Mutating a minibinder against bacterial cyclic pyranopterin monophosphate synthase

The target is bacterial cyclic pyranopterin monophosphate synthase: MKRSGRRPAARLSHLDQRGRARMVDVSSKPPTVRQAAAEGSLRMSREAFRAIRSRNVAKGDAVALARVAGIAAAKKTSELIPLCHAVPLEHVGVDVRLGADGHTIKVSATALARWSTGVEMEAMVAVATALLTLYDMAKAIDRGMTLGSIRLVRKSGGRSGTYVRPGS

The starting minibinder is: SDEALEAAIKVLLSAVGVDPGKVTEKQLKELQKENGLDDIYDFLDDDDKEFYERSIKYAKKKGILKDDD

Predicted complex (target, then binder):
């Protein structure tokens, strides 16, 4: 069977028929279990990396602070991303992993809720905020650090089903 | 480490819209509950819970949180 060579035009979410921003109406959607995972990285000089890795209280505390900041930010996502609904998160986890290359810190986050909207943005905001917190703490050593590859890894729940990023 | 402890408590205060020095730990917990943030501590693993508790103790010592009534 021949296929049309034309796809339907992609549509941005959160827009009305005139292209103006609006929040998605969820008043008729039942709550379901929603999960999302996101990840990102912070690339830095060896000196900055070693400063974070050190077993000194300040260095261990940097990772703990980044996790706390990420969790708090996830819970405040609707205040940061204007068209997101507030979601009562049942869990947020943030993991910070120092890469074997001695230059890269990897952050991942998971979010869980029973709600009528997904939690992808909460996971993404948790990752971004944890990375920025690490950046802020080490910037006196390396102002050239790069946040990279902040991305959704997995989501489940809702009518659209499961997404898993290829290669994850 | 004192910088990280101070920063952690400032994150918590900012999340509920309160300036340093204005509330006790008990009042902070009530504000967290009102703002849907009361489960942050429960999301933390044991090492991070220890850090959180050290941040609270530091904040009381420095007057960033008022002593309990």
């Amino acid at each position: 069977m021949k296929r049309s060579g034309r796809r339907p035009a992609a549509r941005l979410s959160h827009l009305d028929q005139r292209g103006r921003a609006r929040m998605v109406d969820v008043s008729s959607k039942p709550p379901t279990v929603r999960q999302a995972a996101a990840e990102g990285s912070l690339r830095m000089s060896r000196e900055a990396f070693r400063a974070i890795r050190s077993r000194n209280v300040a260095k261990g505390d940097a990772v703990a602070l980044a996790r706390v900041a990420g969790i708090a930010a996830a819970k405040k996502t609707s205040e940061l991303i204007p068209l997101c609904h507030a979601v009562p998160l049942e869990h947020v986890g943030v993991d910070v992993r120092l890469g074997a290359d001695g230059h890269t810190i990897k952050v991942s986050a998971t979010a869980l809720a029973r709600w009528s909207t997904g939690v992808e943005m909460e996971a993404m905001v948790a990752v971004a905020t944890a990375l920025l917190t690490l950046y802020d703490m080490a910037k006196a050593i390396d102002r050239g650090m790069t946040l990279g590859s902040i991305r959704l890894v997995r989501k489940s729940g809702g009518r659209s089903g499961t997404y898993v990023r290829p290669g994850s | 480490s004192d910088e990280a402890l101070e920063a952690a408590i400032k994150v918590l205060l900012s999340a509920v819209g309160v300036d340093p020095g204005k509330v006790t730990e008990k009042q902070l917990k009530e504000l967290q509950k009102e703002n849907g943030l009361d489960d942050i501590y429960d999301f933390l693993d044991d090492d991070d819970k220890e850090f959180y508790e050290r941040s609270i103790k530091y904040a009381k010592k420095k007057g960033i949180l008022k002593d309990d009534d």

Every structure and binding outcome here comes from computation rather than experiment.

The first design makes p.Phe43Leu in the starting binder, our initial template. Phe43, in binder helix 3, rests against target Ile71, Glu90, His91 and Val92. Predicted binding decreases, so the template stays. The variant cannot be placed reliably on the target; perhaps the shorter, branched leucine fits this patch poorly.

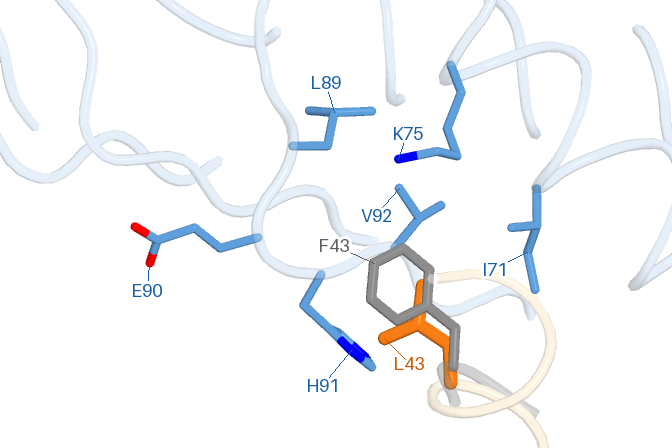
The p.Phe43Leu mutation overlaid on the template pose, with the old side chain gray, the new one orange, and target residues including Ile71, His91 and Val92 blue. Here and below, any dashes link polar atoms that lie close in one sampled model; the text follows the consensus of the predictions, so the two can differ.

The next design carries p.Asp19Pro, at a binder loop position with no consistent target contact. According to the prediction, it binds about as well as the template, which is retained. Proline makes no lasting contact either, which probably explains the indifference.

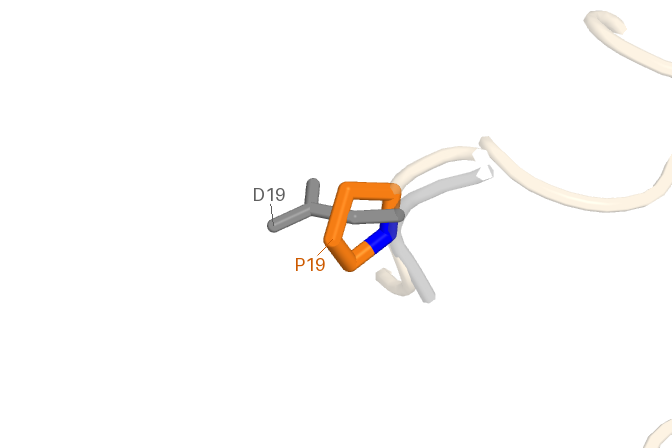
The p.Asp19Pro mutation, with no target residue near enough to draw.

With p.Phe43Met, we return to the ring lying against target Ile71, Glu90, His91 and Val92. The mutation boosts predicted affinity, and this design becomes the template. Met43 keeps only the His91 and Val92 contacts, so the gain does not come from touching more residues. Its flexible, unbranched chain may settle more comfortably against this target strand than phenylalanine or leucine.

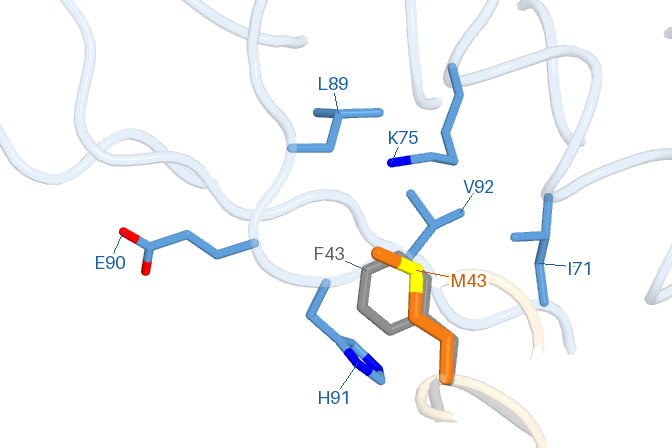
The p.Phe43Met mutation beside target Ile71, Glu90, His91 and Val92.

In p.Val11Met + p.Ala15Gln + p.Asp48Tyr, the outgoing valine touches target Ala69, the alanine has a backbone hydrogen bond to target Lys76, and the aspartate lies against target Ala64 and Arg67, forming a salt bridge with the latter. The variant is expected to bind far less strongly than the template and is dropped. Met11 adds target Val68, Gln15 only grazes the surface, and Tyr48 adds target Val63 but loses the salt bridge. Binder Asp45 pairs with Arg67 instead, while binder Phe51 leaves Val68. Losing the original polar bonds may matter, but this design cannot apportion blame.

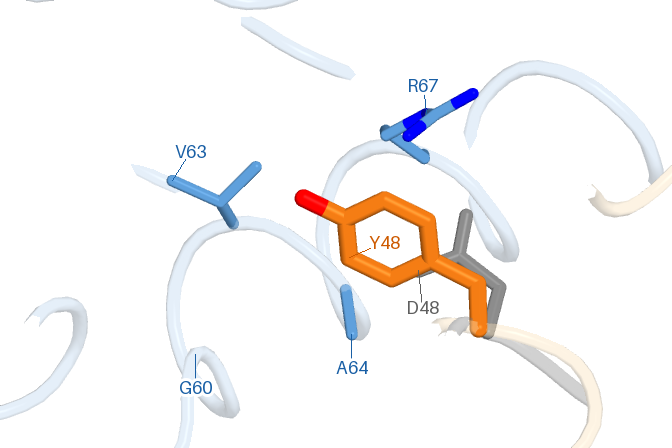
The p.Asp48Tyr mutation of this combination, beside target Val63, Ala64 and Arg67.

The mutation p.Met43Ser replaces the methionine resting on target His91 and Val92. Computed binding falls sharply, and Met43 stays. Serine merely brushes target Ile71 and Val92, and binder Val11 and Phe51 lose their respective contacts with target Ala69 and Val68, although the Asp45 salt bridge appears again. A small polar residue probably leaves the nonpolar patch uncovered.

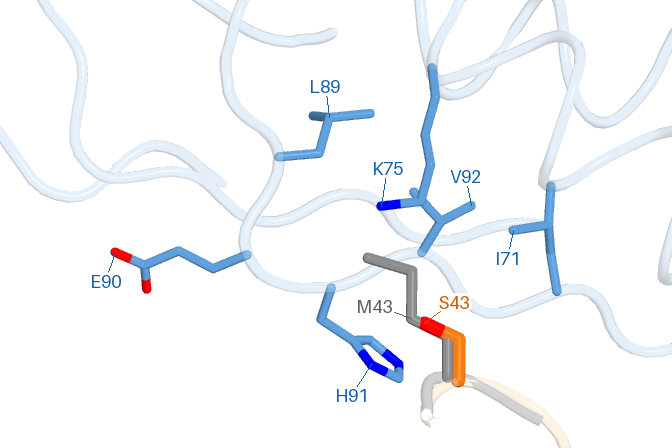
The p.Met43Ser mutation beside target Ile71, His91 and Val92.

Next, p.Asp48Tyr alone replaces the aspartate that touches target Ala64 and pairs with Arg67. The prediction has it binding far worse than the template, and it is discarded. No dependable bound arrangement emerges. This mutation is thus damaging without its earlier companions, plausibly because a bulky neutral ring cannot complement the arginine's positive charge as aspartate does.

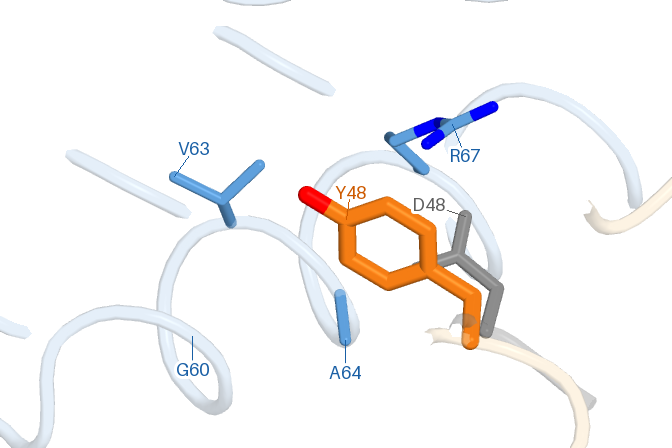
The lone p.Asp48Tyr mutation beside target Val63, Ala64 and Arg67.

The design p.Met43Asn again changes the side chain lying on target His91 and Val92. It severely compromises modelled affinity, so the template stands. Asn43 hydrogen bonds to His91, but binder Ala4, Val11 and Gly36 lose their respective contacts with target Asp61, Ala69 and Lys75. Together with serine, this suggests that position 43 needs nonpolar bulk, for which a hydrogen bond is no substitute.

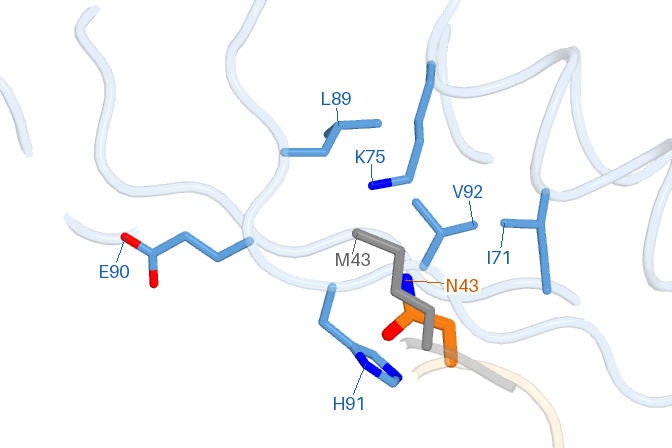
The p.Met43Asn mutation beside target Ile71, His91 and Val92.

The combination p.Ala7Ile + p.Leu37Tyr + p.Phe51Ile alters an alanine touching target Leu65, a leucine against target Lys75 and Lys76, and a phenylalanine spanning target Asp61, Ala64, Leu65 and Val68. The variant is predicted to bind much less strongly than the template and is set aside. Its position on the target is uncertain. Reshaping several packing residues may spoil the fit, though none can be singled out.

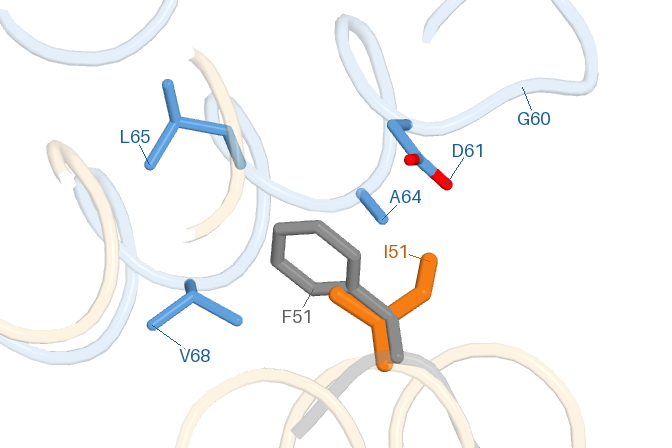
The p.Phe51Ile mutation overlaid on the template pose, beside target Asp61, Ala64, Leu65 and Val68.

Near the start of binder helix 1, p.Ala4Pro replaces an alanine touching target Asp61. Predicted binding increases, making this the template. Pro4 keeps that contact and adds target Leu65. The gain comes despite binder Ser1 losing its backbone hydrogen bond to Asp61 and binder Arg54 approaching the similarly charged target Lys59. Proline is often tolerated in a helix's first turn, and here it may stiffen the backbone while adding nonpolar contact.

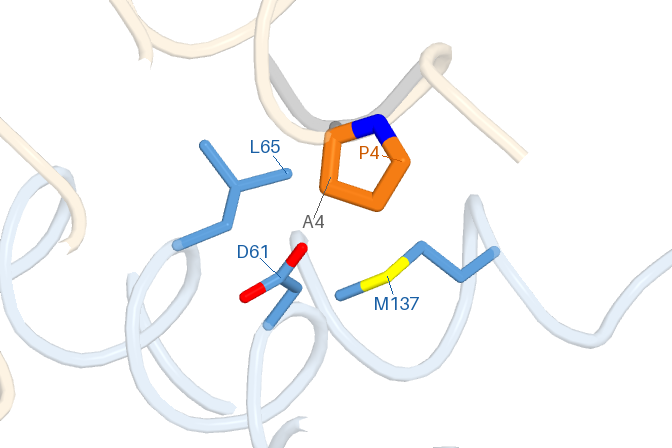
The p.Ala4Pro mutation beside target Asp61, Leu65 and Met137.

Further along that helix, p.Ser14Ala changes a residue with no persistent target contact. By the prediction, the variant binds much like the template, and it is not adopted. Alanine also stays clear of the target, so the hydroxyl appears unimportant to the interface.

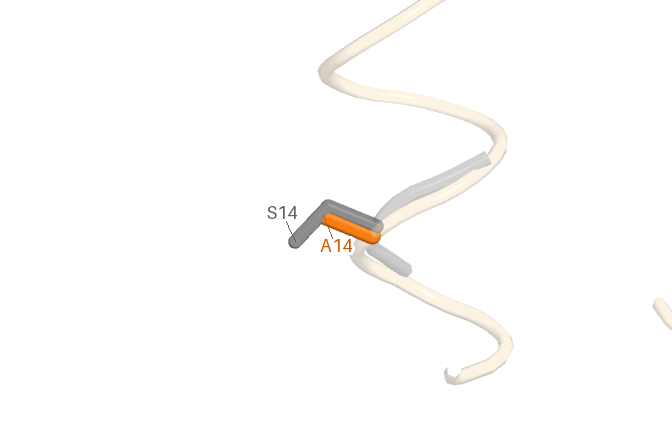
The p.Ser14Ala mutation, with no target residue near enough to draw.

The mutation p.Ala7Ile, now alone, enlarges the residue facing target Leu65. It compromises predicted affinity, and Ala7 remains. Isoleucine touches the same leucine and finds no new partner. It may crowd a snug site, and its branching near the backbone suits a helix less well than alanine.

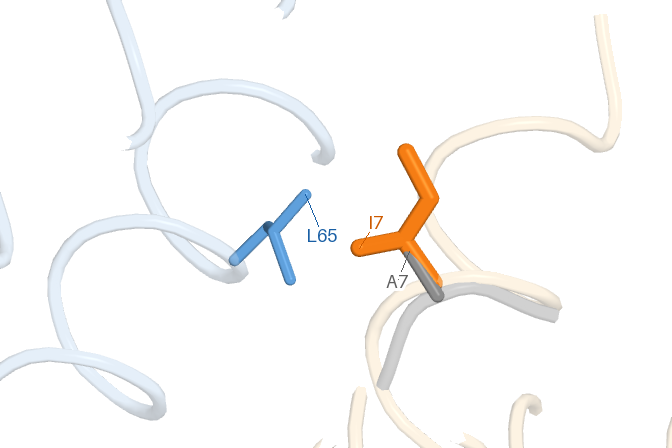
The p.Ala7Ile mutation beside target Leu65.

In p.Pro4Leu, leucine replaces the proline against target Asp61 and Leu65. The variant is modelled as binding less strongly than the template, which is kept. Leu4 touches target Asp61, Ala62 and Met137 but loses Leu65. Binder Ser1 regains its hydrogen bond, and binder Glu3 forms a salt bridge with target Arg55. These additions apparently cannot replace proline's compact fit or rigidity.

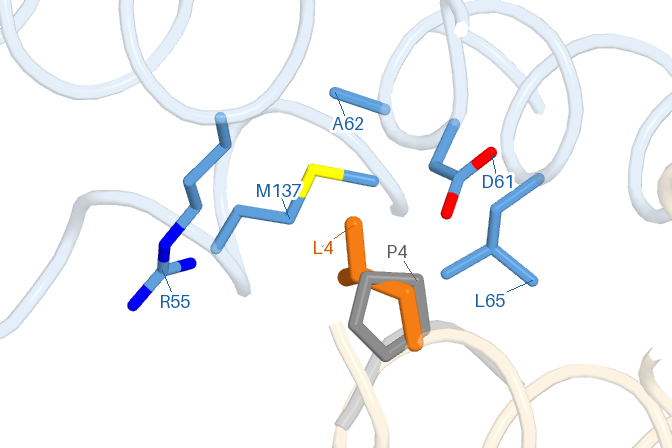
The p.Pro4Leu mutation beside target Asp61, Ala62, Leu65 and Met137.

The design p.Asp39Leu + p.Leu44Ala + p.Arg54Asn changes an aspartate paired with target Lys75, a leucine on target Val68, and an arginine paired with target Asp61 near Lys59. Computed binding drops steeply, and the template is unchanged. No trustworthy complex is obtained. Removing the salt bridges while trimming a hydrophobic contact is a likely cause, but the individual costs are unknown.

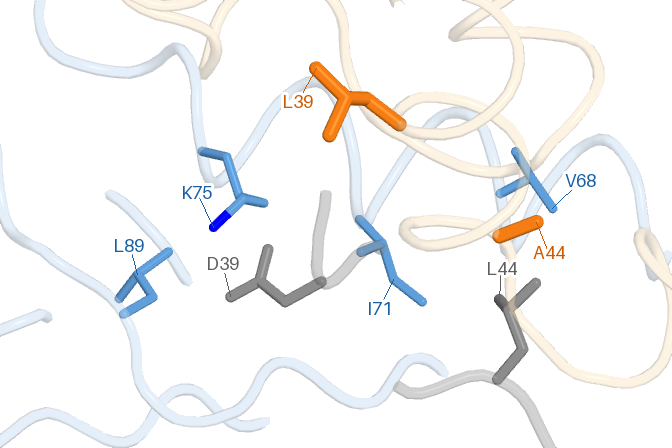
The p.Asp39Leu + p.Leu44Ala mutations overlaid on the template pose, beside target Val68, Ile71 and Lys75.

The design p.Asp19Pro + p.Ile56Phe + p.Tyr58Val alters one binder loop residue and two in helix 4, none in steady contact with the target. According to the prediction, it binds better than the template and takes its place. The new residues make no steady contact either, so contacts do not explain the gain. An effect on the binder's own fold is possible. Although p.Asp19Pro alone was neutral on an earlier template, no single mutation can be credited.

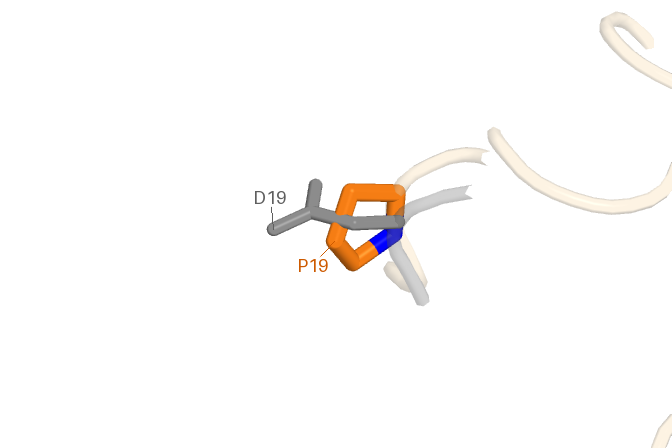
The p.Asp19Pro mutation of this combination, with no target residue near enough to draw.

Back in binder helix 1, p.Ala15Glu changes the alanine with a backbone hydrogen bond to target Lys76. The mutation greatly reduces predicted affinity and is not kept. Glu15 retains that bond and presses against target Ala72 and Lys76, while binder Met43 gains target Ile71. No salt bridge to the lysine appears, so the larger, charged residue may pay for crowding or shedding water with little return.

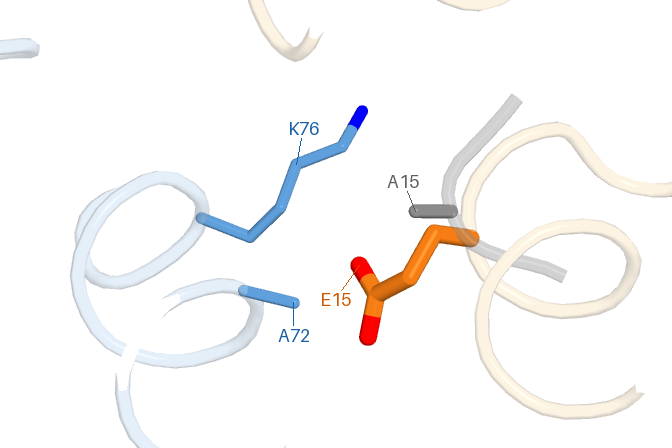
The p.Ala15Glu mutation beside target Ala72 and Lys76.

The mutation p.Leu5Ile changes a residue that only grazes target Asp61. The variant is expected to bind less strongly than the template, so Leu5 stays. Isoleucine makes the same faint contact, and binder Pro4 now reaches target Arg55. These contacts do not explain the loss; isoleucine's weaker preference for helices might.

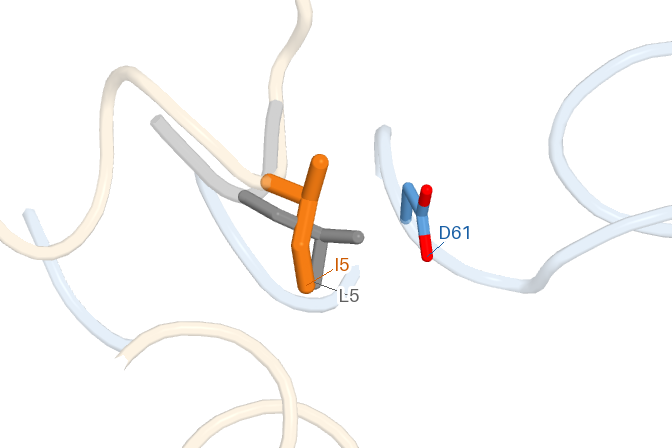
The p.Leu5Ile mutation beside target Asp61.

With p.Pro4Lys, a positive side chain replaces the proline touching target Asp61 and Leu65. Predicted binding decreases, and Pro4 is retained. Lysine keeps both contacts and adds target Ala62 and Met137, without a salt bridge to Asp61. Elsewhere, binder Met43 gains target Ile71 and binder Asp45 pairs with target Arg67, but binder Phe51 leaves target Val68. As with leucine, proline's shape or rigidity seems more valuable than extra reach.

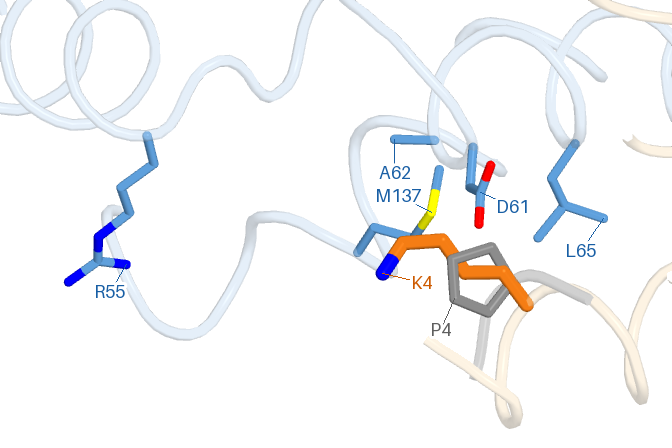
The p.Pro4Lys mutation beside target Asp61, Ala62, Leu65 and Met137.

The combination p.Ala8Trp + p.Ile40Tyr + p.Leu44Trp replaces an alanine skimming target Leu65, an isoleucine against target Ile71, Ala72 and Lys75, and a leucine on target Val68. The prediction has it binding far worse than the template, and it is dropped. The model finds no convincing placement. The large aromatic rings may overfill the interface, though their effects cannot be separated.

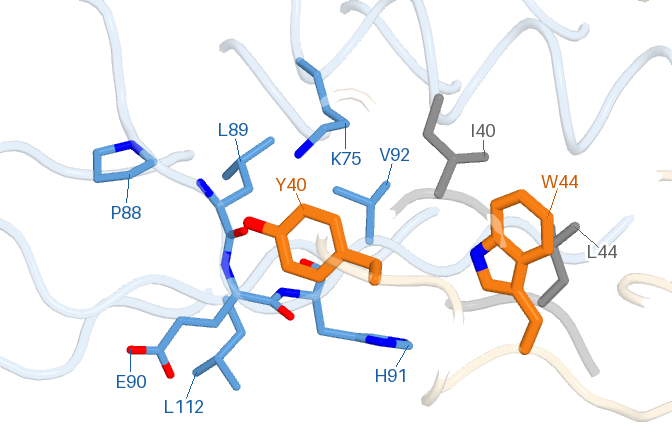
The p.Ile40Tyr + p.Leu44Trp mutations overlaid on the template pose, beside target Lys75, Leu89, His91 and Val92.

The best design overall carries p.Ala4Pro + p.Asp19Pro + p.Phe43Met + p.Ile56Phe + p.Tyr58Val. It has a confidently modelled interface and is predicted to bind far better than the starting binder. Its sequence is: SDEPLEAAIKVLLSAVGVPPGKVTEKQLKELQKENGLDDIYDMLDDDDKEFYERSFKVAKKKGILKDDD

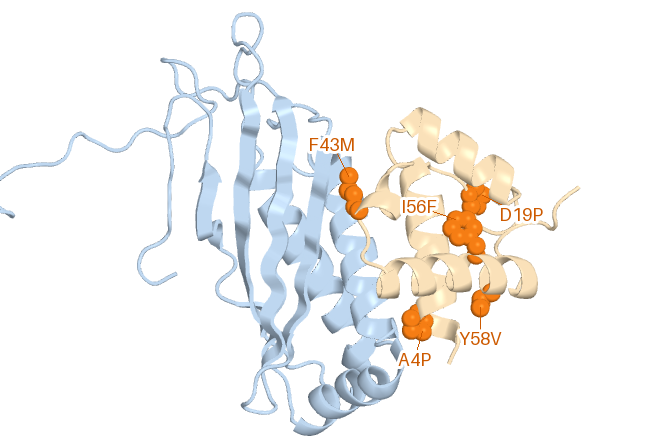
The final complex, with the target pale blue, the binder pale orange, and side chains that differ from the start as orange spheres.

The predictions favor a binder that covers the target helix around Leu65, Val68 and Ile71 with well-fitted nonpolar residues, here Pro4, Ala7, Ile40, Leu44 and Phe51, and lays a flexible Met43 against target His91 and Val92. Binder Asp39, Asp48 and Arg54 complement the charges of target Lys75, Arg67 and Asp61, although only Asp48 is tested alone. Backbone hydrogen bonds at binder Ala15 and Gly36 engage target Lys76 and Lys75, with binder Leu37 lying against the latter. Away from the interface, Pro19, Phe56 and Val58 are favored as a group.

The predictions argue against leucine or small polar residues at binder position 43, tyrosine at 48, long side chains in place of Pro4, isoleucine at 5 or 7, glutamate at 15, and several bulky aromatics added together. On this target, they reward fit more than a longer list of contacts.